The target is a [ribosomal protein bS18]-alanine N-acetyltransferase from Myxococcales. Its binding site spans several strands, the neighbouring loops and part of a helix, and mixes aromatic and aliphatic side chains with charged ones.

Target sequence: MSEGVRRRATAADLAPITALDARCFGNPWSEEIYRQELERSLSRLMVLEADGRIVGLSCTWVVGDEAHLLRIATVPELRRRGLGRELLRAAIDDAIAAGCAIMLLEVAAANEPARALYEAFGFEELARRKGYYKRPPDDAVVMQRRLRARDMPA

The binder is a 121-residue nanobody with this starting sequence: EVQLVESGGGTVQPGGSLRLSCEVSGTDFNYYRLGWDRQAPGKQRELVATIYFGGVTSYADSVKGRFAISRDKDKNTVYLEMNNLKPEDTAVYYCDVMYSGGDGSPLEISWGQGTQVTVSS

In silico complex, binder last:
């Protein structure tokens, strides 16, 4: 029943972040990729820490008034504890606080659990990138959520 | 590496029109999103127009109805049609591209060197 602490990643987190990523994805990001994200001013690389260990991560870019969710992962052994929902909610809140009008992400078309999660959080399909994924072959679904009206007053 | 070259800038009177072009070159990249940003002297860079892979477009409020972004896939070129130009549109305009190598690889973003647009009163 440990409560996680969400904070920006530091260089000391790169090895645990890379290890977490490799447990979660068939095409894991390297430590060098995550190092570059720490150095990009547009990037927000966040970790969820519990009991001195990294149990989750998210990576979001802010470009203009657009937020792009590039990566989100939680340790497999805590999957049914709602950590993914917590991280997603926090990333959305961060984007709103940053003044973003829209949030975007890509997800494999066959990844029904992730798509259902994003839909529950107000994301909807914007476009598909046919044949984007290779292992296994699949389309990428681009999803968006409006965070505020771009064309109308709040 | 991905390279972007903007062209089509210049000086125009208020109410005039310009068409900017951006040639995107490189090997083995997948477009995710193309955009046009601008930066006036002493101001922060701002995103003014975006076109996504599927053709969906988005615009900053300040240019909506006056600017149009489009893409020619055969030429790997993105355009910004700028109409009814105002002095406040004076800036260096940059194109940007978000792309990846596919299969869940991380996104990358690159910007061009920019092209000057001046709207003189």
């Amino acid at each position: 029943m440990s409560e996680g602490v969400r904070r920006r990643a530091t260089a000391a987190d790169l090895a645990p972040i890379t290890a977490l990523d490799a447990r979660c994805f068939g095409n894991p990001w390297s430590e060098e990729i995550y190092r570059q994200e720490l150095e990009r001013s547009l990037s927000r690389l966040m970790v969820l820490e519990a009991d001195g260990r990294i149990v989750g991560l998210s990576c979001t870019w802010v470009v203009g008034d657009e937020a792009h969710l590039l990566r989100i992962a939680t340790v497999p052994e805590l999957r049914r504890r709602g950590l993914g929902r917590e991280l997603l909610r926090a990333a959305i809140d961060d984007a709103i606080a940053a003044g973003c009008a829209i949030m975007l992400l890509e997800v494999a078309a066959a990844n029904e659990p992730a798509r259902a999660l994003y839909e529950a959080f107000g994301f909807e399909e914007l476009a598909r990138r046919k044949g984007y994924y290779k292992r296994p072959p699949d389309d990428a679904v681009v999803m968006q959520r409006r965070l505020r009206a771009r064309d109308m007053p709040a | 590496e991905v390279q972007l070259v903007e062209s089509g800038g210049g000086t125009v009177q208020p109410g005039g029109s310009l068409r900017l072009s951006c040639e995107v070159s490189g090997t083995d990249f997948n477009y995710y999103r193309l955009g046009w940003d601008r930066q006036a002297p002493g101001k922060q860079r701002e995103l003014v127009a975006t076109i996504y892979f599927g053709g969906v477009t988005s615009y900053a409020d300040s240019v909506k109805g006056r600017f149009a972004i489009s893409r020619d896939k055969d030429k790997n070129t993105v355009y910004l049609e700028m109409n009814n130009l105002k002095p406040e549109d004076t800036a260096v305009y940059y194109c940007d591209v978000m792309y990846s190598g596919g299969d869940g690889s991380p996104l990358e973003i690159s910007w061009g060197q920019g092209t000057q647009v001046t709207v003189s009163s």

All structures and effects on binding are computed, not measured. Numbering is sequential along each chain, and residues belong to the binder unless assigned to the target.

At the start, Tyr32 of CDR1 hydrogen bonds to target His68, while Arg33 and the CDR2 residues Thr50 and Tyr52 converge on target Glu66. CDR3 covers target Trp61, Val63 and Leu70 and reaches the loops bearing target Trp29 and Tyr132. Each mutant is built on the running best, initially this design.

N30D+M98L+G102S is predicted to make the nanobody a much looser binder than the running best. In CDR3, Met98 lies against target Trp61, Val63 and His68, whereas leucine keeps only the histidine contact, perhaps because its branched chain has less reach. Positions 30 and 102 make little contact before or after, though their effects cannot be separated out.

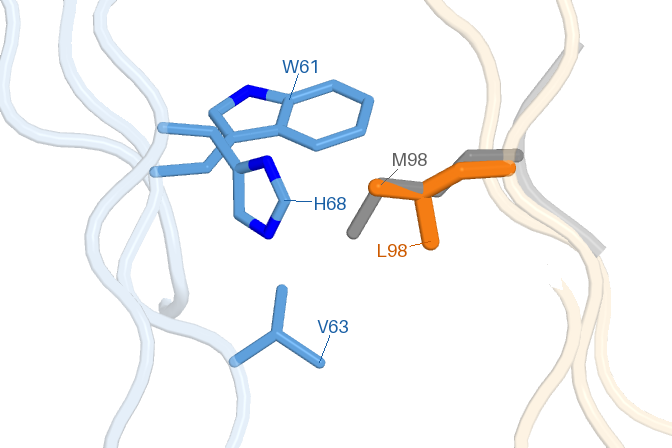
M98L beside target Trp61, Val63 and His68, with the old side chain gray, the new one orange and target residues blue. The close-ups each come from a single predicted structure, whose polar contacts are dashed; some don't hold up in repeat predictions, and the text doesn't count them.

In the G102F+L107F+I109V mutant, predicted recognition of the target is far poorer than in the running best. Among these CDR3 residues, Phe102 gains target Lys134 and Phe107 adds target Glu106. However, both the shortened Val109 and the unchanged Met98 lose target Val63, suggesting that the additions do not repay thinner coverage of the hydrophobic patch.

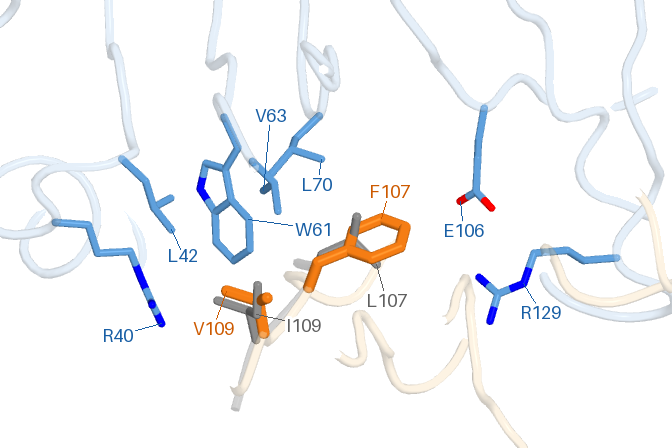
L107F+I109V with target Trp61, Val63, Leu70 and Glu106.

The expectation is that Y32W+G54L+G104I greatly weakens binding. Tyr32 ordinarily nestles among target His68, Glu106, Arg129 and Val142, Gly54 of CDR2 grazes target Ala127, and the Gly104 backbone in CDR3 bonds to target Trp29. The mutant cannot be placed reliably, so crowding by the larger side chains is only a possibility.

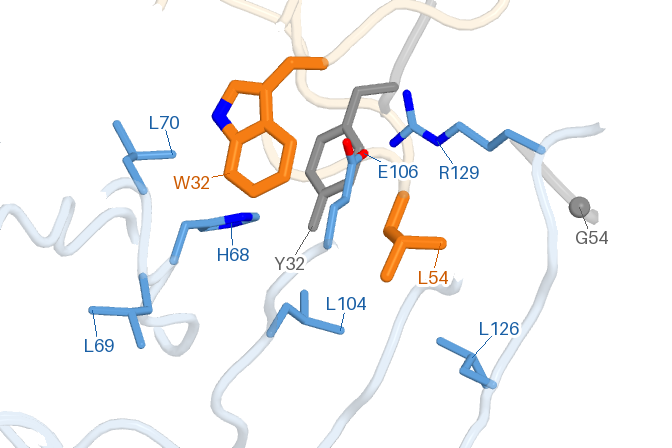
Y32W+G54L with target His68, Glu106, Leu126 and Arg129.

Y52F+S58R+E108Y is predicted to give a tighter binder, and this becomes the running best. In CDR2, Arg58 replaces serine's hydrogen bond to target Arg150 with salt bridges to target Asp65 and Glu66 and packing against target Ile102. Phe52 keeps target Leu104 but loses target Leu126 and the hydrogen bond to target Glu66, while Tyr108 in CDR3 gives up a salt bridge to target Arg40. A positive charge beside the acidic pair plausibly outweighs these losses.

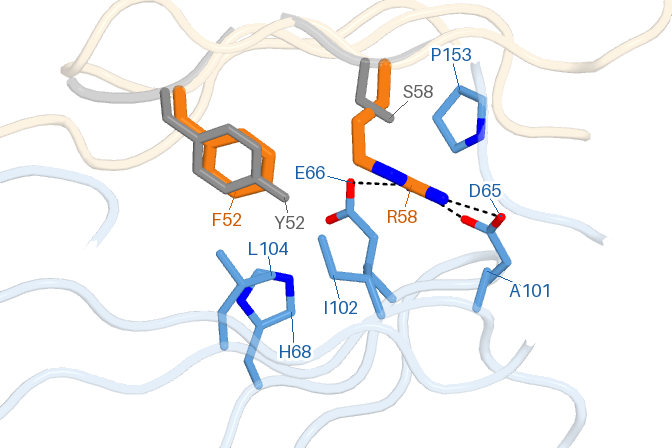
Y52F+S58R with target Asp65, Glu66, Ile102 and Leu104.

With F52S+G102N+G104R, modelled recognition falls far below that of the running best. Ser52 exchanges packing on target Leu104 for a hydrogen bond to target Glu66, and Asn102 rests on target Tyr132. Arg104 forms a salt bridge with target Glu106 but lacks glycine's backbone bonds to target Trp29 and Arg71. The binder shifts and Tyr32 loses much of its packing, which may be the cost of accommodating arginine.

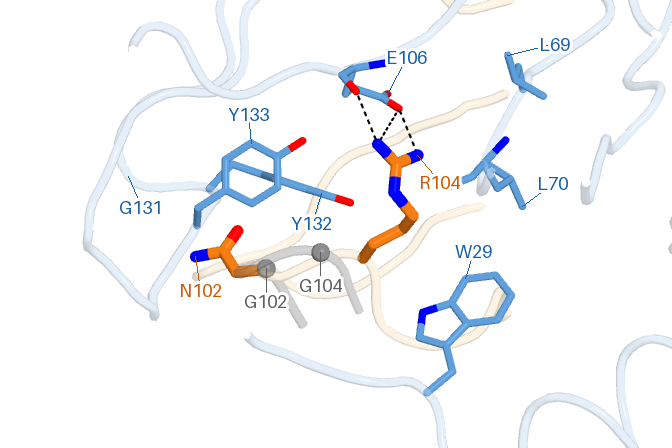
G102N+G104R with target Trp29, Glu106 and Tyr132.

T50V+Y59N+P106A is expected to weaken binding. Valine resembles threonine in shape but has no hydroxyl to offer target Glu66. Ala106 retains proline's contacts with target Trp29 and Ile33, yet nearby Gly104 loses its bond to that tryptophan, possibly because CDR3 is less constrained. Position 59 in CDR2 makes no stable contact in either form.

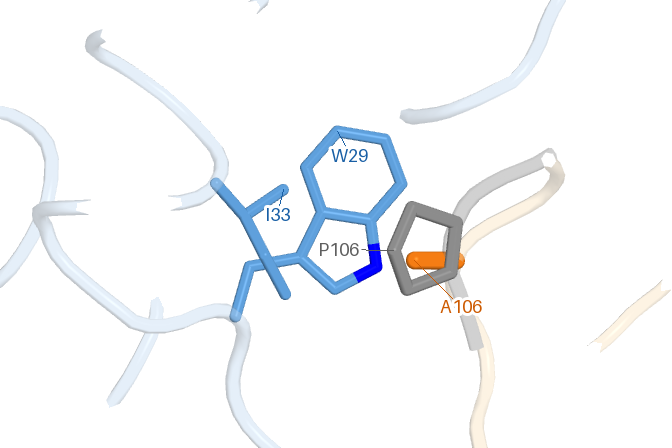
P106A with target Trp29 and Ile33.

G102L+S105I+L107T yields a much looser binder in the model. Ile105 gains target Ile33 and Leu102 stays peripheral, but Thr107 only brushes target Trp61, where leucine had packed against both that ring and target Leu70. A small polar residue appears poorly suited to this nonpolar surface.

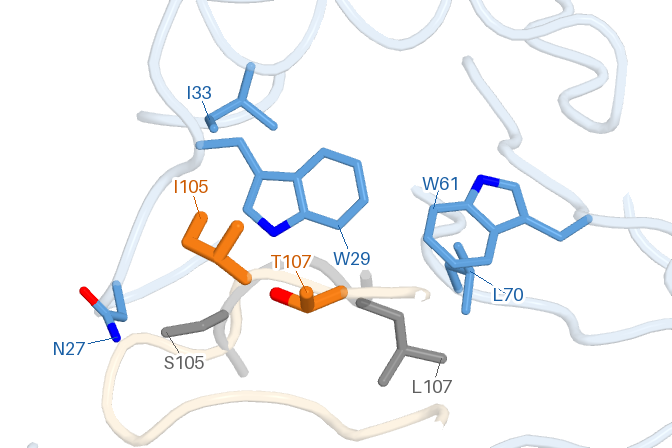
S105I+L107T with target Ile33, Trp61 and Leu70.

For S100L+G104K+P106M, computed recognition is far worse than for the running best. These CDR3 substitutions remove the hydroxyl bonded to target Tyr132, the glycine bonded to target Trp29 and Arg71, and the proline resting on target Trp29 and Ile33. No dependable bound arrangement emerges to show which matters most.

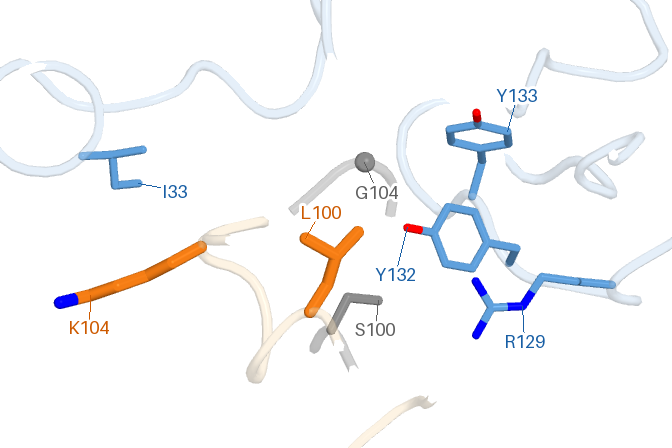
S100L+G104K laid onto the earlier design's pose, with target Arg129, Tyr132 and Tyr133.

The prediction is that Y59F+P106E+L107I sharply weakens binding. Glu106 introduces charge where proline met nonpolar target Trp29 and Ile33, and Ile107 moves the branch point of the side chain covering target Trp61 and Leu70. Tyr59 has no lasting contact to lose. The mutant's placement is uncertain, leaving any explanation tentative.

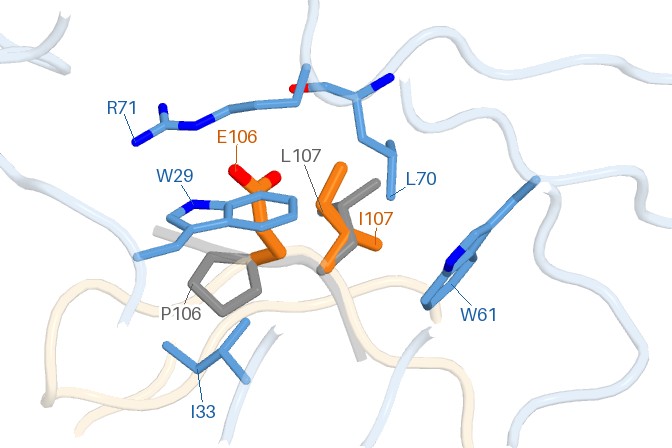
P106E+L107I laid onto the earlier design's pose, with target Trp29, Ile33, Trp61 and Leu70.

G102S+G104V+I109L is predicted to make the binder much looser. Leu109 preserves contact with target Trp61 and Val63, and Ser102 has no steady partner. Val104 leans on target Tyr132 and Tyr133 without the backbone bonds to target Trp29 and Arg71, again suggesting that a side chain here disturbs the loop's fit.

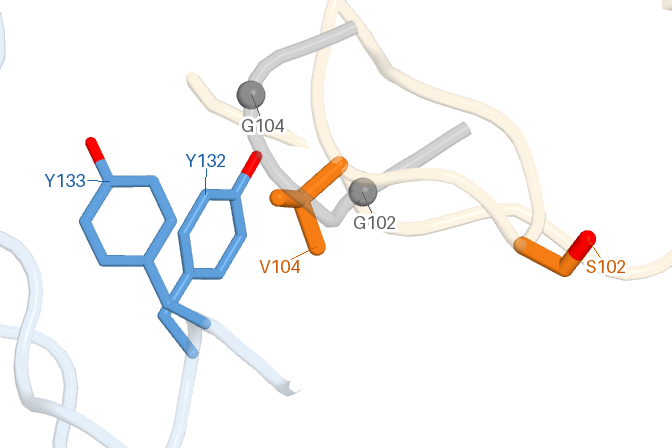
G102S+G104V with target Tyr132 and Tyr133, the old binder laid onto the new pose.

In the F52K+R58M+P106F mutant, predicted recognition is much poorer. Lysine puts a charge where Phe52 met target Leu104, methionine cannot reproduce the Arg58 salt bridges, and phenylalanine removes proline's backbone constraint. Each could contribute, but the modelled complex is too uncertain to assign new contacts.

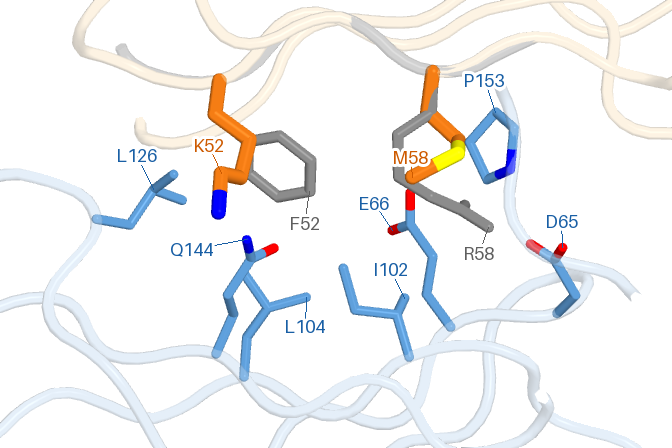
F52K+R58M laid onto the earlier design's pose, with target Asp65, Glu66, Ile102 and Leu104.

R58W+S105H+L107V is expected to weaken binding greatly. Trp58 leaves the acidic pair for target Arg150, and the shorter Val107 scarcely reaches target Trp61. Although His105 gains packing and a hydrogen bond to target Glu37, the binder shifts, Gly104 loses its bond to target Trp29, and Pro106 parts from target Ile33.

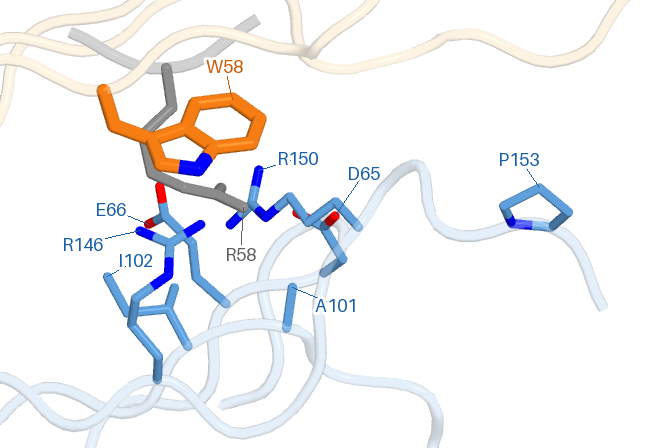
R58W with target Asp65, Glu66, Ile102 and Arg150.

S100V+I109F produces a far looser binder in the calculation. Val100 touches target Tyr132 without serine's hydrogen bond, Phe109 adds target Leu42 to the existing contacts, and Tyr32 loses target Arg129. The missing hydroxyl or the added bulk may be responsible, but these modest changes do not fully explain so large a drop.

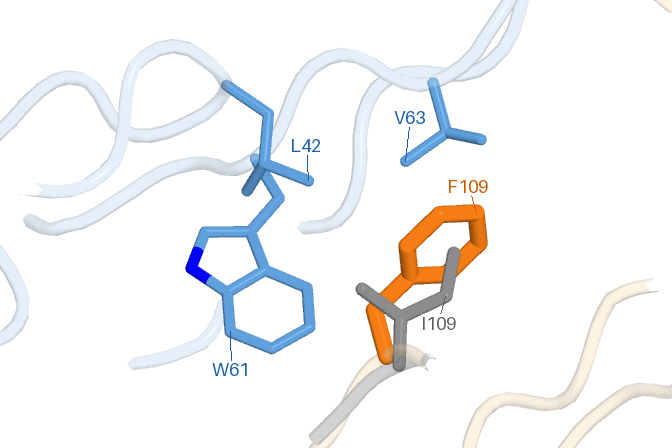
I109F with target Leu42, Trp61 and Val63.

With R58W+D103G+P106F, modelled recognition is far poorer than in the running best. The binder sits differently, with Trp58 on target Leu42 and Val63 and Phe106 on target Phe25 and Val107. The Arg58 salt bridges disappear, and the Asp103 network with target Asn27 and target residues 132 to 135 shrinks to a backbone bond with target Arg135. The new hydrophobic contacts apparently do not compensate.

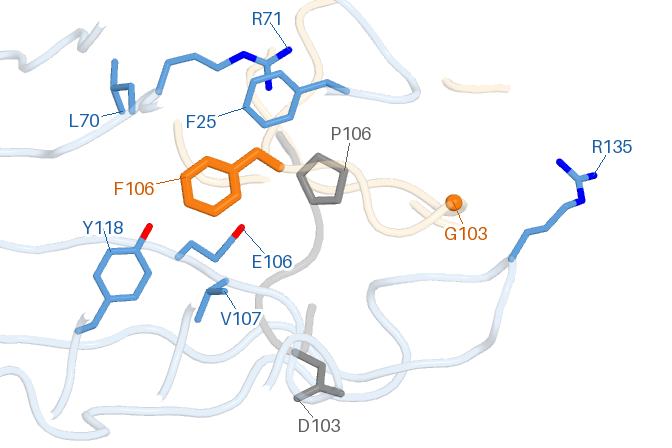
D103G+P106F with target Phe25, Val107 and Arg135, the old binder laid onto the new pose.

The expectation is that F53D+S100T+L107Y strengthens binding, and all three substitutions are carried forward. In CDR2, Asp53 trades broad aromatic packing for a salt bridge with target Arg129. Thr100 packs against target Tyr132 in place of serine's hydrogen bond. Tyr107 keeps target Trp61 and Leu70 covered and hydrogen bonds to target Glu106, which the earlier phenylalanine could not do. The new polar pairings may explain the gain, although neither is tested alone.

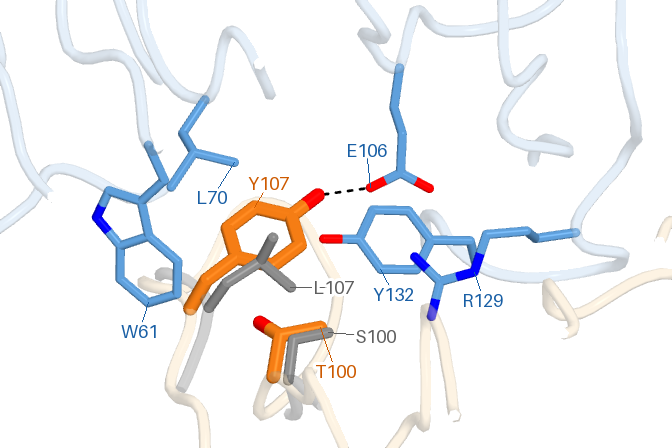
S100T+L107Y with target Trp61, Leu70, Glu106 and Tyr132.

D103P+S105G is predicted to make a tighter binder than the running best, and is retained. Pro103 keeps the backbone bond to target Asn27 and lies against target Tyr132 and Tyr133, giving up aspartate's links to target Lys134 and Arg135. Gly105 loses serine's bond to target Asn27, and Arg58 its salt bridge to target Asp65. In return, Thr100 and the Gly102 backbone bond to target Tyr132, and the Tyr31 backbone to target Arg129. A rigid proline near a flexible glycine may favor a better-fitting turn.

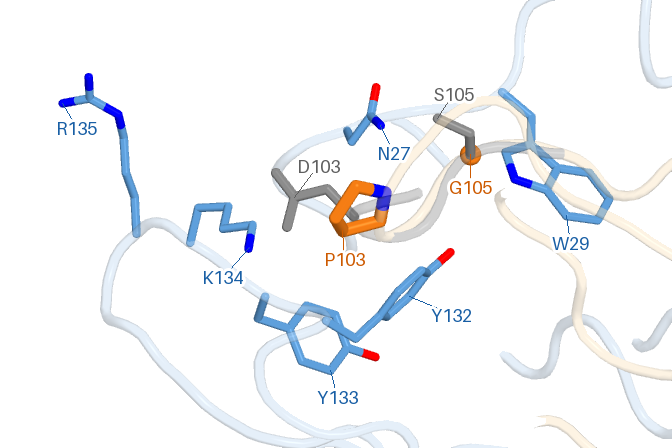
D103P+S105G with target Asn27, Trp29, Tyr132 and Tyr133.

The best design overall is Y52F+F53D+S58R+S100T+D103P+S105G+L107Y+E108Y. It is predicted to bind far better than the starting nanobody, with a confidently modelled interface.

Final sequence: EVQLVESGGGTVQPGGSLRLSCEVSGTDFNYYRLGWDRQAPGKQRELVATIFDGGVTRYADSVKGRFAISRDKDKNTVYLEMNNLKPEDTAVYYCDVMYTGGPGGPYYISWGQGTQVTVSS

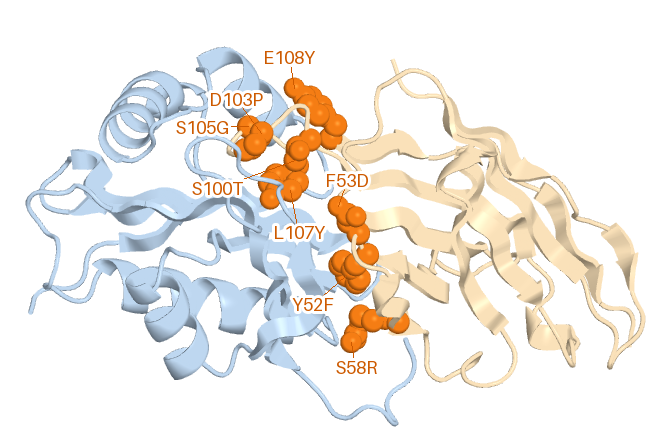
The final complex, with the target pale blue, the binder pale orange and side chains that differ from the start as orange spheres.

The predictions favor a binder that covers the target's Trp61, Val63 and Leu70 patch with Met98, Ile109 and a large residue at 107, where tyrosine also reaches target Glu106. They favor Tyr32 against target His68, Phe52 on target Leu104, Arg33 and Thr50 paired with target Glu66, and an acidic residue at 53 facing target Arg129. Arg58 ends up against target Ile102 and bonded to target Gln144, so its reach may matter as much as its charge. In the CDR3 turn, they favor a small hydroxyl-bearing residue at 100, proline at 103 and 106, and glycine at 102, 104 and 105, an arrangement in which the backbone itself bonds to the target.

Because substitutions always come in groups, these individual preferences remain inferences. With that caution, the predictions argue against side chains at 102 or 104, replacement of Pro106, short residues at 107, and hydrophobic bulk added at the expense of existing hydrogen bonds and salt bridges.